# A minibinder against a polymerase nucleotidyl transferase domain

The surface this binder covers consists of a helix, a short strand and the neighbouring loops, where acidic side chains mingle with hydrophobic ones. It belongs to a polymerase nucleotidyl transferase domain-containing protein from Bacteria candidate phyla. The binder has 94 residues in three helices.

Target sequence: MVRNCTEDREMDNTKNIDKSVLAKAKKYRKLLEENGVKISAFYLFGSQAQGTAKPGSDIDIGVVSSDFTKDRITEAVKLDLLGDKIDSAIEPHPFSPEEFKDKYYLLAQEVSKTGIKV

Starting binder: QLPLGRLLTPADVARLLRRFGPEMARLIREYRARIARDPRRRAEGERIARESERRFITLKRRLKRLARAGELTTGRFLREAARHKRDFLRAARQ

In silico complex, binder last:
Amino acid sequence: MVRNCTEDREMDNTKNIDKSVLAKAKKYRKLLEENGVKISAFYLFGSQAQGTAKPGSDIDIGVVSSDFTKDRITEAVKLDLLGDKIDSAIEPHPFSPEEFKDKYYLLAQEVSKTGIKV
Amino acid sequence: QLPLGRLLTPADVARLLRRFGPEMARLIREYRARIARDPRRRAEGERIARESERRFITLKRRLKRLARAGELTTGRFLREAARHKRDFLRAARQ
Repeated sequence: MVRNCTEDREMDNTKNIDKSVLAKAKKYRKLLEENGVKISAFYLFGSQAQGTAKPGSDIDIGVVSSDFTKDRITEAVKLDLLGDKIDSAIEPHPFSPEEFKDKYYLLAQEVSKTGIKV
Repeated sequence: QLPLGRLLTPADVARLLRRFGPEMARLIREYRARIARDPRRRAEGERIARESERRFITLKRRLKRLARAGELTTGRFLREAARHKRDFLRAARQ
């Protein structure tokens, strides 16, 4: 059975997720929380979530938090520094809750539709 | 102090961005304060500021990928960072 067109979220991809990548994502979420980030949603997305990752692929993480409202450069640098303590392939993507629900923000729509909640 | 030919790890990139990132954030913040004084230029100025923020994030991701591939030297990092800063300052002087 090919994947039918009613599976908008690619739910079957969870069966093909590298267990070590998922463990790293969970560890990363915990590290962010320990460092004061108030996470309202957290997603693994991109090639890791779709089961198309190759050695060296990014670990794309969507992080939704009310803390991400002001300085995108500073926010991104902070998240990278924390992610590198776990795996340098972690690529964090911060969103405010408002941005994450914005229908015109294509990346946010991709993450919400195709990401795997962690 | 790293020689210009030394290969950078992704962790090295993150550490260097701890200096470059705040510098760019400050420049953009100062620019926004200046364009707030002129409503005729505010919309264009905000587009310039937003574009610079977007380009910084894209540059960060690319440099980390190059570092993971063993393809990023200190010299290349410094040239890319300097180019990004110059591009913003040039656009902001309009």

All structures and effects here are computed, not measured, by comparing predicted interfaces. Each mutant is made from the best design so far, the template, and judged against it.

## G21L and K64N

For the G21L/K64N mutant, predicted affinity falls sharply. The template's Lys64 forms salt bridges with target Asp80 and Asp84 and hydrogen-bonds to the Ile90 backbone, while binder Gly21 grazes target Ile73. The mutant has no reliable pose. Asparagine is short and neutral, and leucine adds bulk, so either could be responsible.

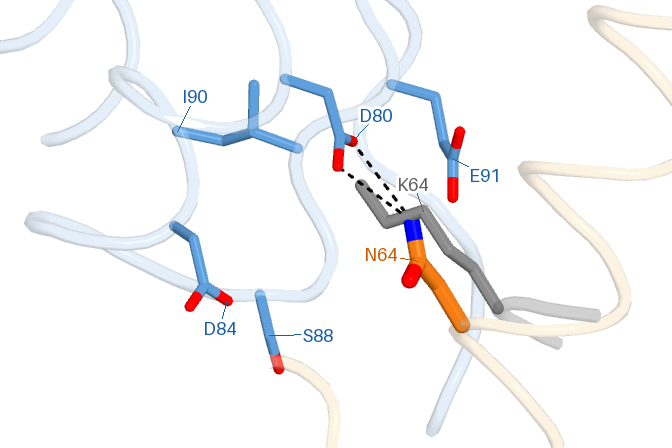
K64N near target Asp80, Asp84 and Ile90, with the old side chain gray, the new one orange and target residues blue. Dashes in these pictures mark polar contacts in a single prediction; the text goes by what most predictions agree on, which may be fewer bonds.

## E53Y and R68Q

With E53Y and R68Q, the modelled strength of binding shrinks greatly. Binder Glu53 normally rests on target Ile73, and binder Arg68 pairs with target Asp58 and Glu91. This mutant cannot be placed with confidence, perhaps because glutamine offers those carboxylates no charge, though the tyrosine may contribute.

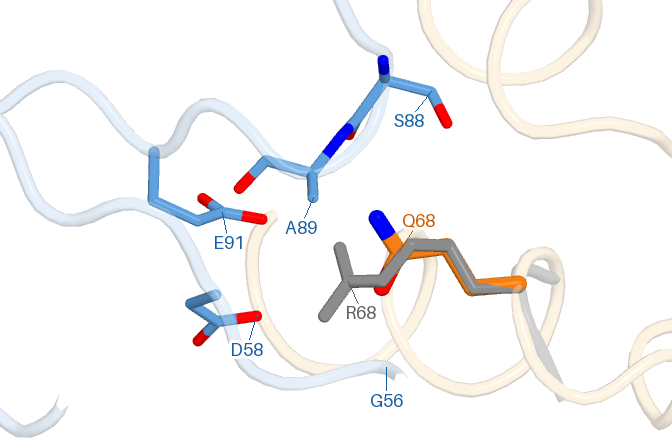
R68Q near target Asp58 and Glu91, with the mutant laid onto the template's pose.

## I28V and E44A

By the model's reckoning, the I28V/E44A mutant is a stronger binder than the template. Binder position 28 only brushes target Ile73 before and after, and position 44 makes no lasting contact. Binder Lys64 gains a salt bridge to target Glu91, which may help, but the link to either replacement is unclear. Both are carried forward.

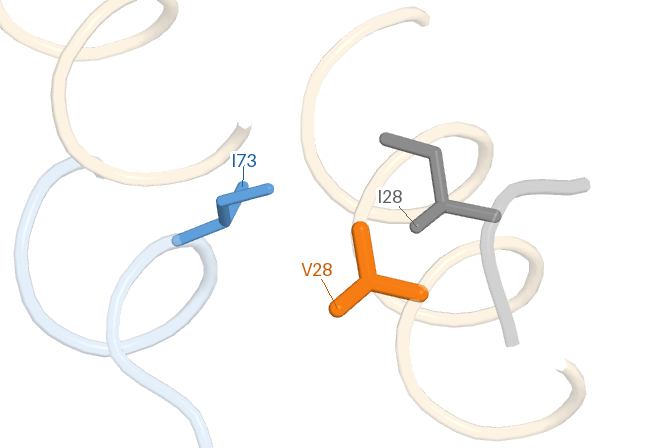
I28V beside target Ile73.

## R18Q and H84Q

Upon R18Q and H84Q, the complex is predicted to form about as readily. In the binder's first helix, Gln18 lies against target Leu81 as arginine does, suggesting that this contact needs no charge. Position 84, in the third helix, stays off the interface. The template is unchanged.

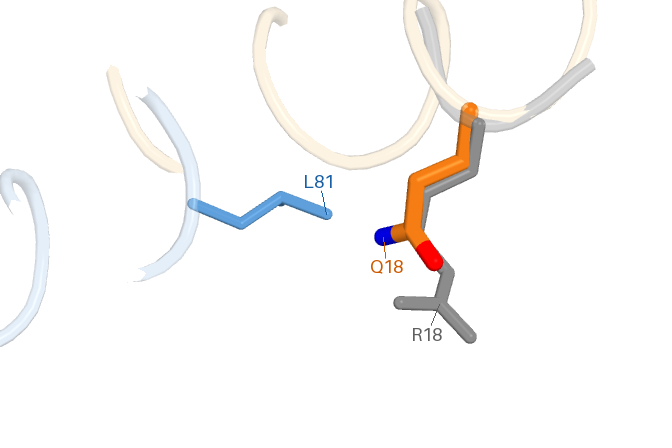
R18Q beside target Leu81.

## R61K and R68M

For R61K with R68M, computed affinity drops steeply. The template's Arg61 engages target Asp58, Asp60 and His93, and its Arg68 reaches target Asp58, Glu91 and the Gly56 backbone. No dependable pose remains. Lysine keeps the charge but lacks arginine's broad hydrogen-bonding group, and methionine has neither, so both losses could matter.

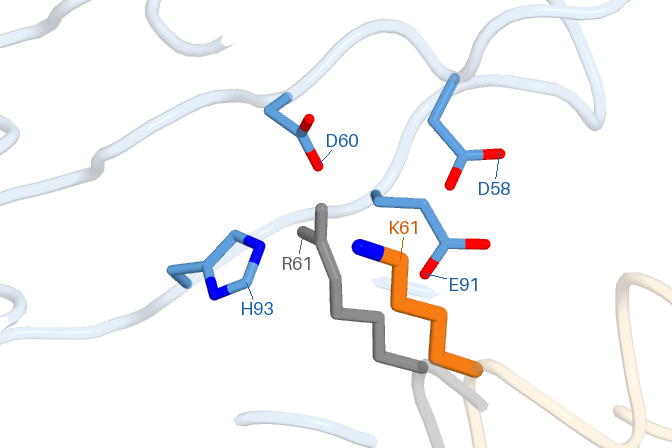
R61K among target Asp58, Asp60, Glu91 and His93.

## A25N and R54H

With A25N and R54H, the predicted strength of binding shrinks. Binder Ala25 sits on target Ile73; asparagine also reaches Thr74 and hydrogen-bonds to Asp71. Meanwhile, binder position 54 loses its faint touch on target Tyr105, binder Glu53 leaves target Arg72, and binder Arg68 loses target Glu91. The new contacts apparently do not compensate.

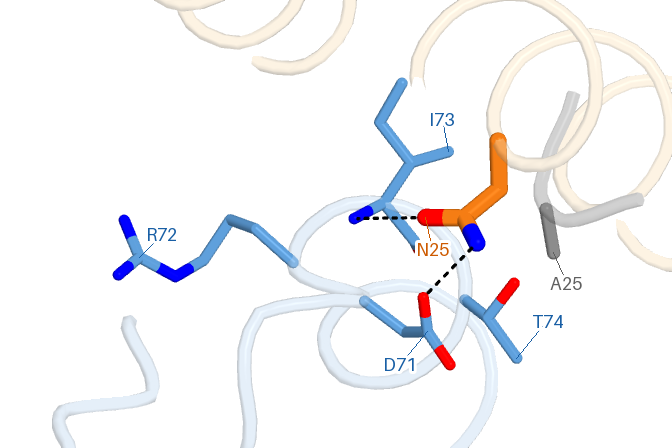
A25N near target Asp71, Ile73 and Thr74.

## L17V and K64Y

The model reckons the L17V/K64Y mutant a much weaker binder. Binder Leu17 only skims target Val77 and Asp80, whereas binder Lys64 is held among target Asp80, Asp84 and Glu91. As with Asn64, no trustworthy pose emerges. The missing positive charge is the likely common cause, although neither replacement is tested alone.

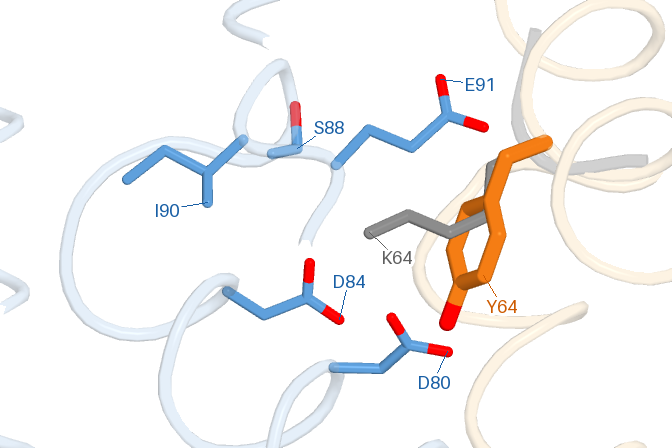
K64Y among target Asp80, Asp84 and Glu91.

## R76Q and H84L

Upon R76Q and H84L, the modelled complex forms more readily. Both sit in the binder's third helix, without steady target contact before or after, and binder Arg61 even loses its salt bridge to target Asp58. The contacts do not explain the gain. This mutant becomes the template.

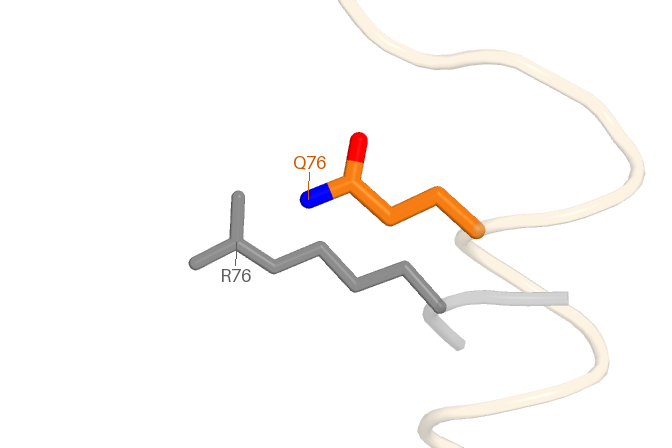
R76Q, with no target residue close enough to draw.

## Q1G

For Q1G, predicted affinity stays about level. Neither glutamine nor glycine at the binder's N-terminus holds on to the target, so there is little to gain or lose. Gln1 stays.

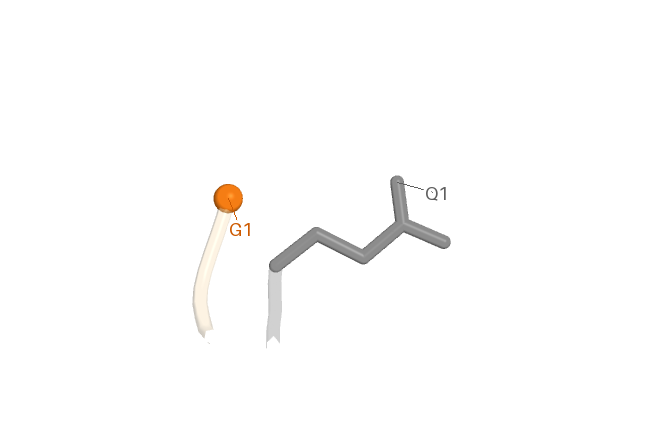
Q1G, with no target residue near enough to show.

## V28I and K60D

With V28I and K60D, the computed strength of binding collapses. Binder Lys60 bridges target Asp80 and Glu91, and aspartate would put a negative charge between them. The mutant finds no convincing pose. Repulsion is the likelier cause, since V28I merely restores the starting residue at a marginal contact with target Ile73.

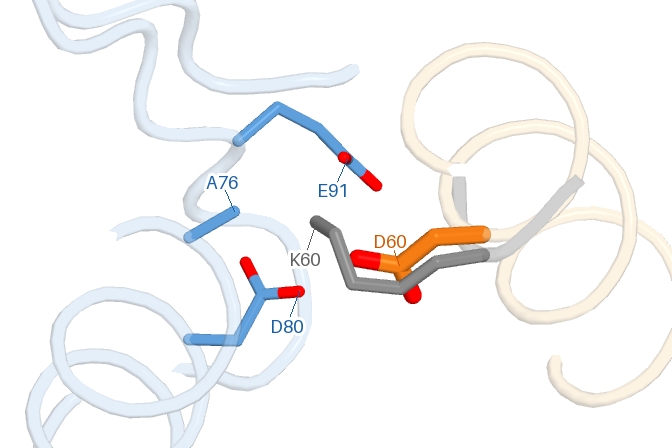
K60D near target Ala76, Asp80 and Glu91.

## V13L

By the model's reckoning, V13L gives a stronger binder. Neither side chain at this first-helix position contacts the target consistently. Leucine favors helices more than valine does and may steady the binder, but that is conjecture. Leu13 joins the template.

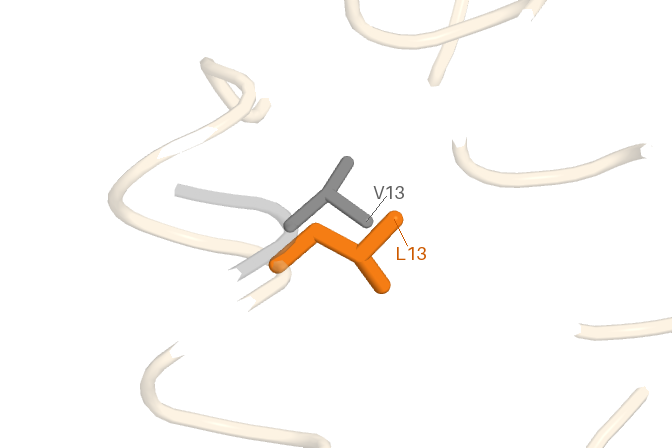
V13L, with no target residue in drawing range.

## I57F and R61H

Upon I57F and R61H, the complex is expected to form far less readily. Binder Phe57 settles against target Arg72, Ile73 and Ala76, a patch that isoleucine hardly reaches. Binder His61, however, lies against target Glu91 without arginine's salt bridge and loses His93, while binder Arg68 leaves target Ser88. Those losses may outweigh the added packing, or the phenylalanine may itself fit poorly.

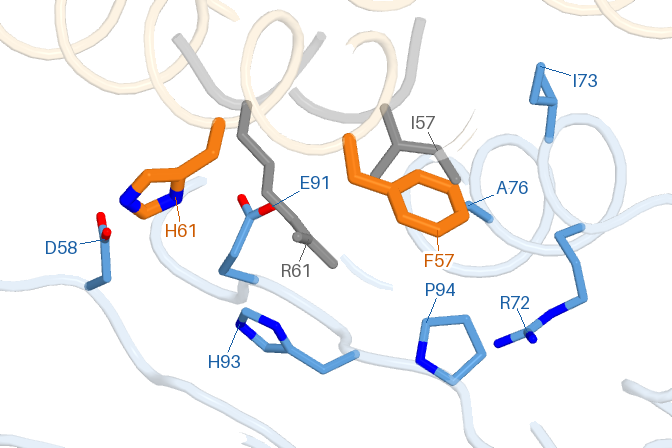
I57F and R61H near target Arg72, Ile73, Ala76, Glu91 and His93.

## R61Y and R68L

For R61Y with R68L, modelled affinity falls a long way. Binder Tyr61 hydrogen-bonds to the target's Pro92 backbone but gives up the Glu91 salt bridge. Binder Leu68 keeps only target Ser88, losing Asp58, Gly56 and Ala89. Binder Lys60 also loses its salt bridge to target Asp80. Neutral side chains seem a poor match for this acidic surface.

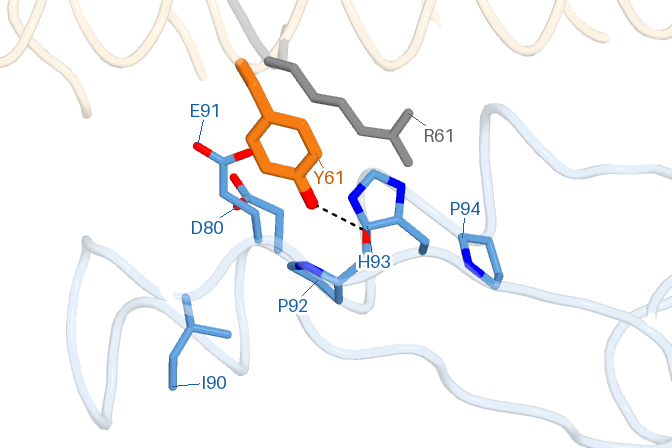
R61Y beside target Glu91, Pro92 and His93.

## R18Q and L78R

With R18Q and L78R, the predicted strength of binding grows. Binder Gln18 again preserves the contact with target Leu81, and position 78 in the third helix stays clear of the target. The earlier level result with R18Q hints at L78R, but the template differs and the contacts offer no explanation. Both replacements are kept.

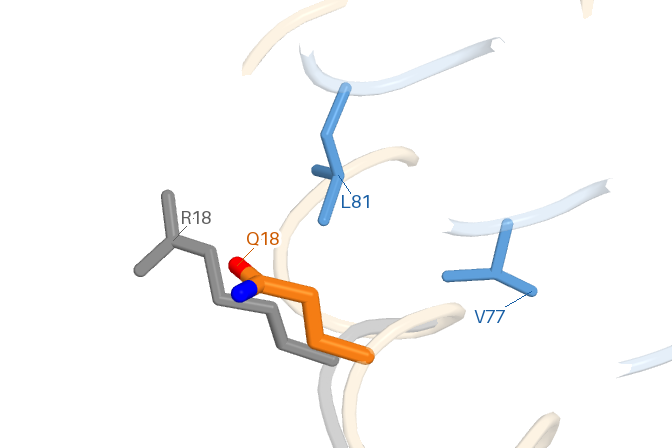
R18Q near target Val77 and Leu81.

## P10R

The model rates P10R a weaker binder than the template. Like proline, binder Arg10 touches target Ser88, and it adds salt bridges to Asp80 and Asp84. Binder Arg61 meanwhile trades target Glu91 for Asp58 and Asp60. The new charge may disturb an existing network, or proline may help shape the start of the first helix.

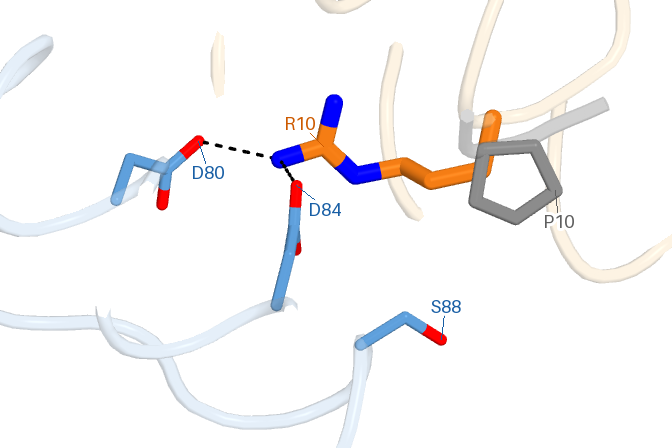
P10R near target Asp80, Asp84 and Ser88.

## R32Q and R65H

Upon R32Q and R65H, the computed complex forms less readily. Binder His65 makes a hydrogen bond to target Asp58 where arginine makes a salt bridge, plausibly a poorer exchange. Binder position 32 loses a slight contact with target Lys70, and binder Lys64 shifts toward target Asp84 and Ser88, so the cause is not isolated.

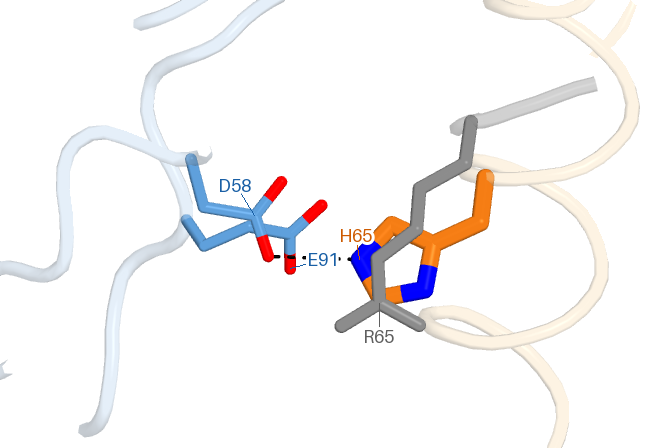
R65H near target Asp58 and Glu91.

## E53R and F56Y

For E53R with F56Y, expected affinity falls markedly. Binder Arg53 gains a salt bridge to target Glu99 but brings its positive charge close to target Arg72, where glutamate is the more natural partner. Binder Tyr56 keeps phenylalanine's contacts with target Ile73 and Val77, though its hydroxyl may suit them less. Binder Arg61 also loses its polar links to target Glu91 and His93, turning to Asp58 and Asp60.

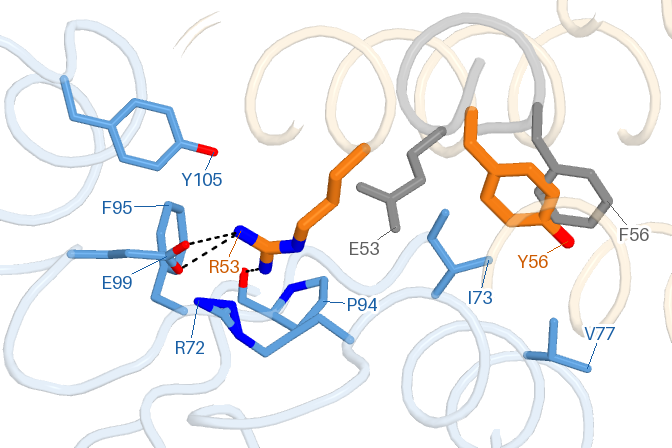
E53R and F56Y near target Arg72, Ile73, Val77 and Glu99.

## Q18L and A25R

With Q18L and A25R, the modelled strength of binding shrinks greatly. Binder Leu18 still rests on target Leu81. Binder Arg25 keeps target Ile73 and adds a salt bridge to Asp71 and a hydrogen bond to Thr74. The contacts do not account for the drop, though a large residue at 25 might displace the helix.

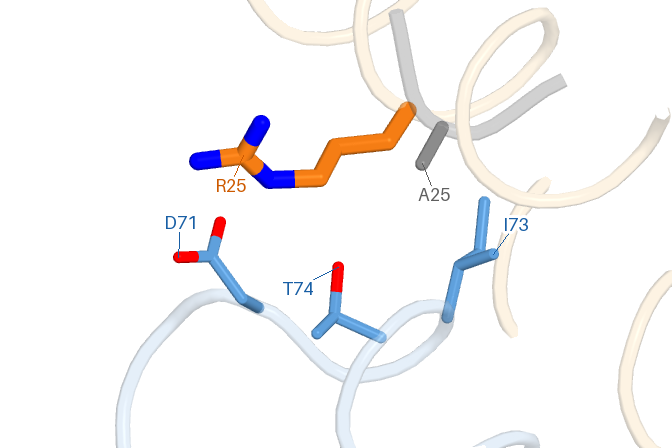
A25R beside target Asp71, Ile73 and Thr74.

## R19E and A25R

By the model's reckoning, the R19E/A25R mutant is a weaker binder. Binder position 19 remains off the interface, Arg25 makes the same new contacts, and binder Lys64 swaps target Glu91 for Asp84 and Ser88. Asparagine and arginine at 25 both accompany losses, suggesting a preference for something small, though each comes with another replacement.

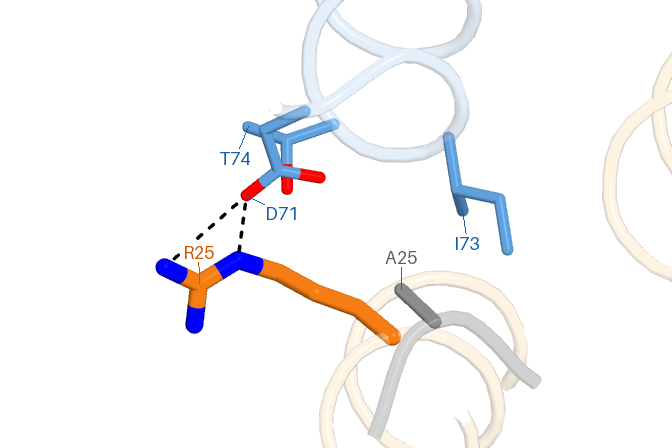
A25R with target Asp71, Ile73 and Thr74.

## The resulting design

The best design is the template left by R18Q and L78R, which also carries V13L, I28V, E44A, R76Q and H84L. It has a confidently modelled interface and is predicted to bind far better than the start.

Final binder: QLPLGRLLTPADLARLLQRFGPEMARLVREYRARIARDPRRRAAGERIARESERRFITLKRRLKRLARAGELTTGQFRREAARLKRDFLRAARQ

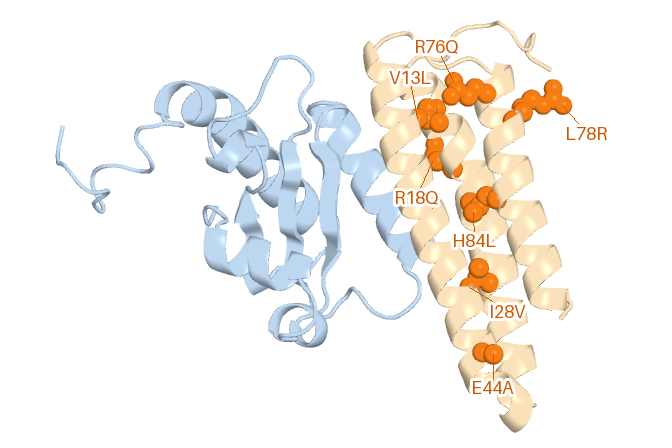
The final complex, with the target pale blue, the binder pale orange and side chains that differ from the start as orange spheres.

## What this target wants

The predictions favor a row of positive side chains along the binder's second helix. Lys60 and Lys64 meet target Asp80 and Glu91, Arg61 meets target Glu91 and His93, and Arg65 and Arg68 meet target Asp58. Every mutant altering this row is predicted to bind less well, although each has a second replacement. Neutral or acidic residues are best avoided here, and even lysine at 61 is doubtful.

Beside that row, the models favor binder Phe56 on the hydrophobic target Ile73 and Val77, and binder Glu53 by target Arg72, where a like charge seems unwelcome. In the binder's first helix, they favor Pro10 against target Ser88 and a small Ala25 against target Ile73. Binder Gln18 suffices for target Leu81, and binder Arg29 pairs with target Asp71, though it is never varied.

Extra salt bridges from binder positions 10 and 25 bring no predicted benefit. The computed gains come mostly with replacements that have little or no target contact, so the predictions favor preserving the charged face and varying the helices around it.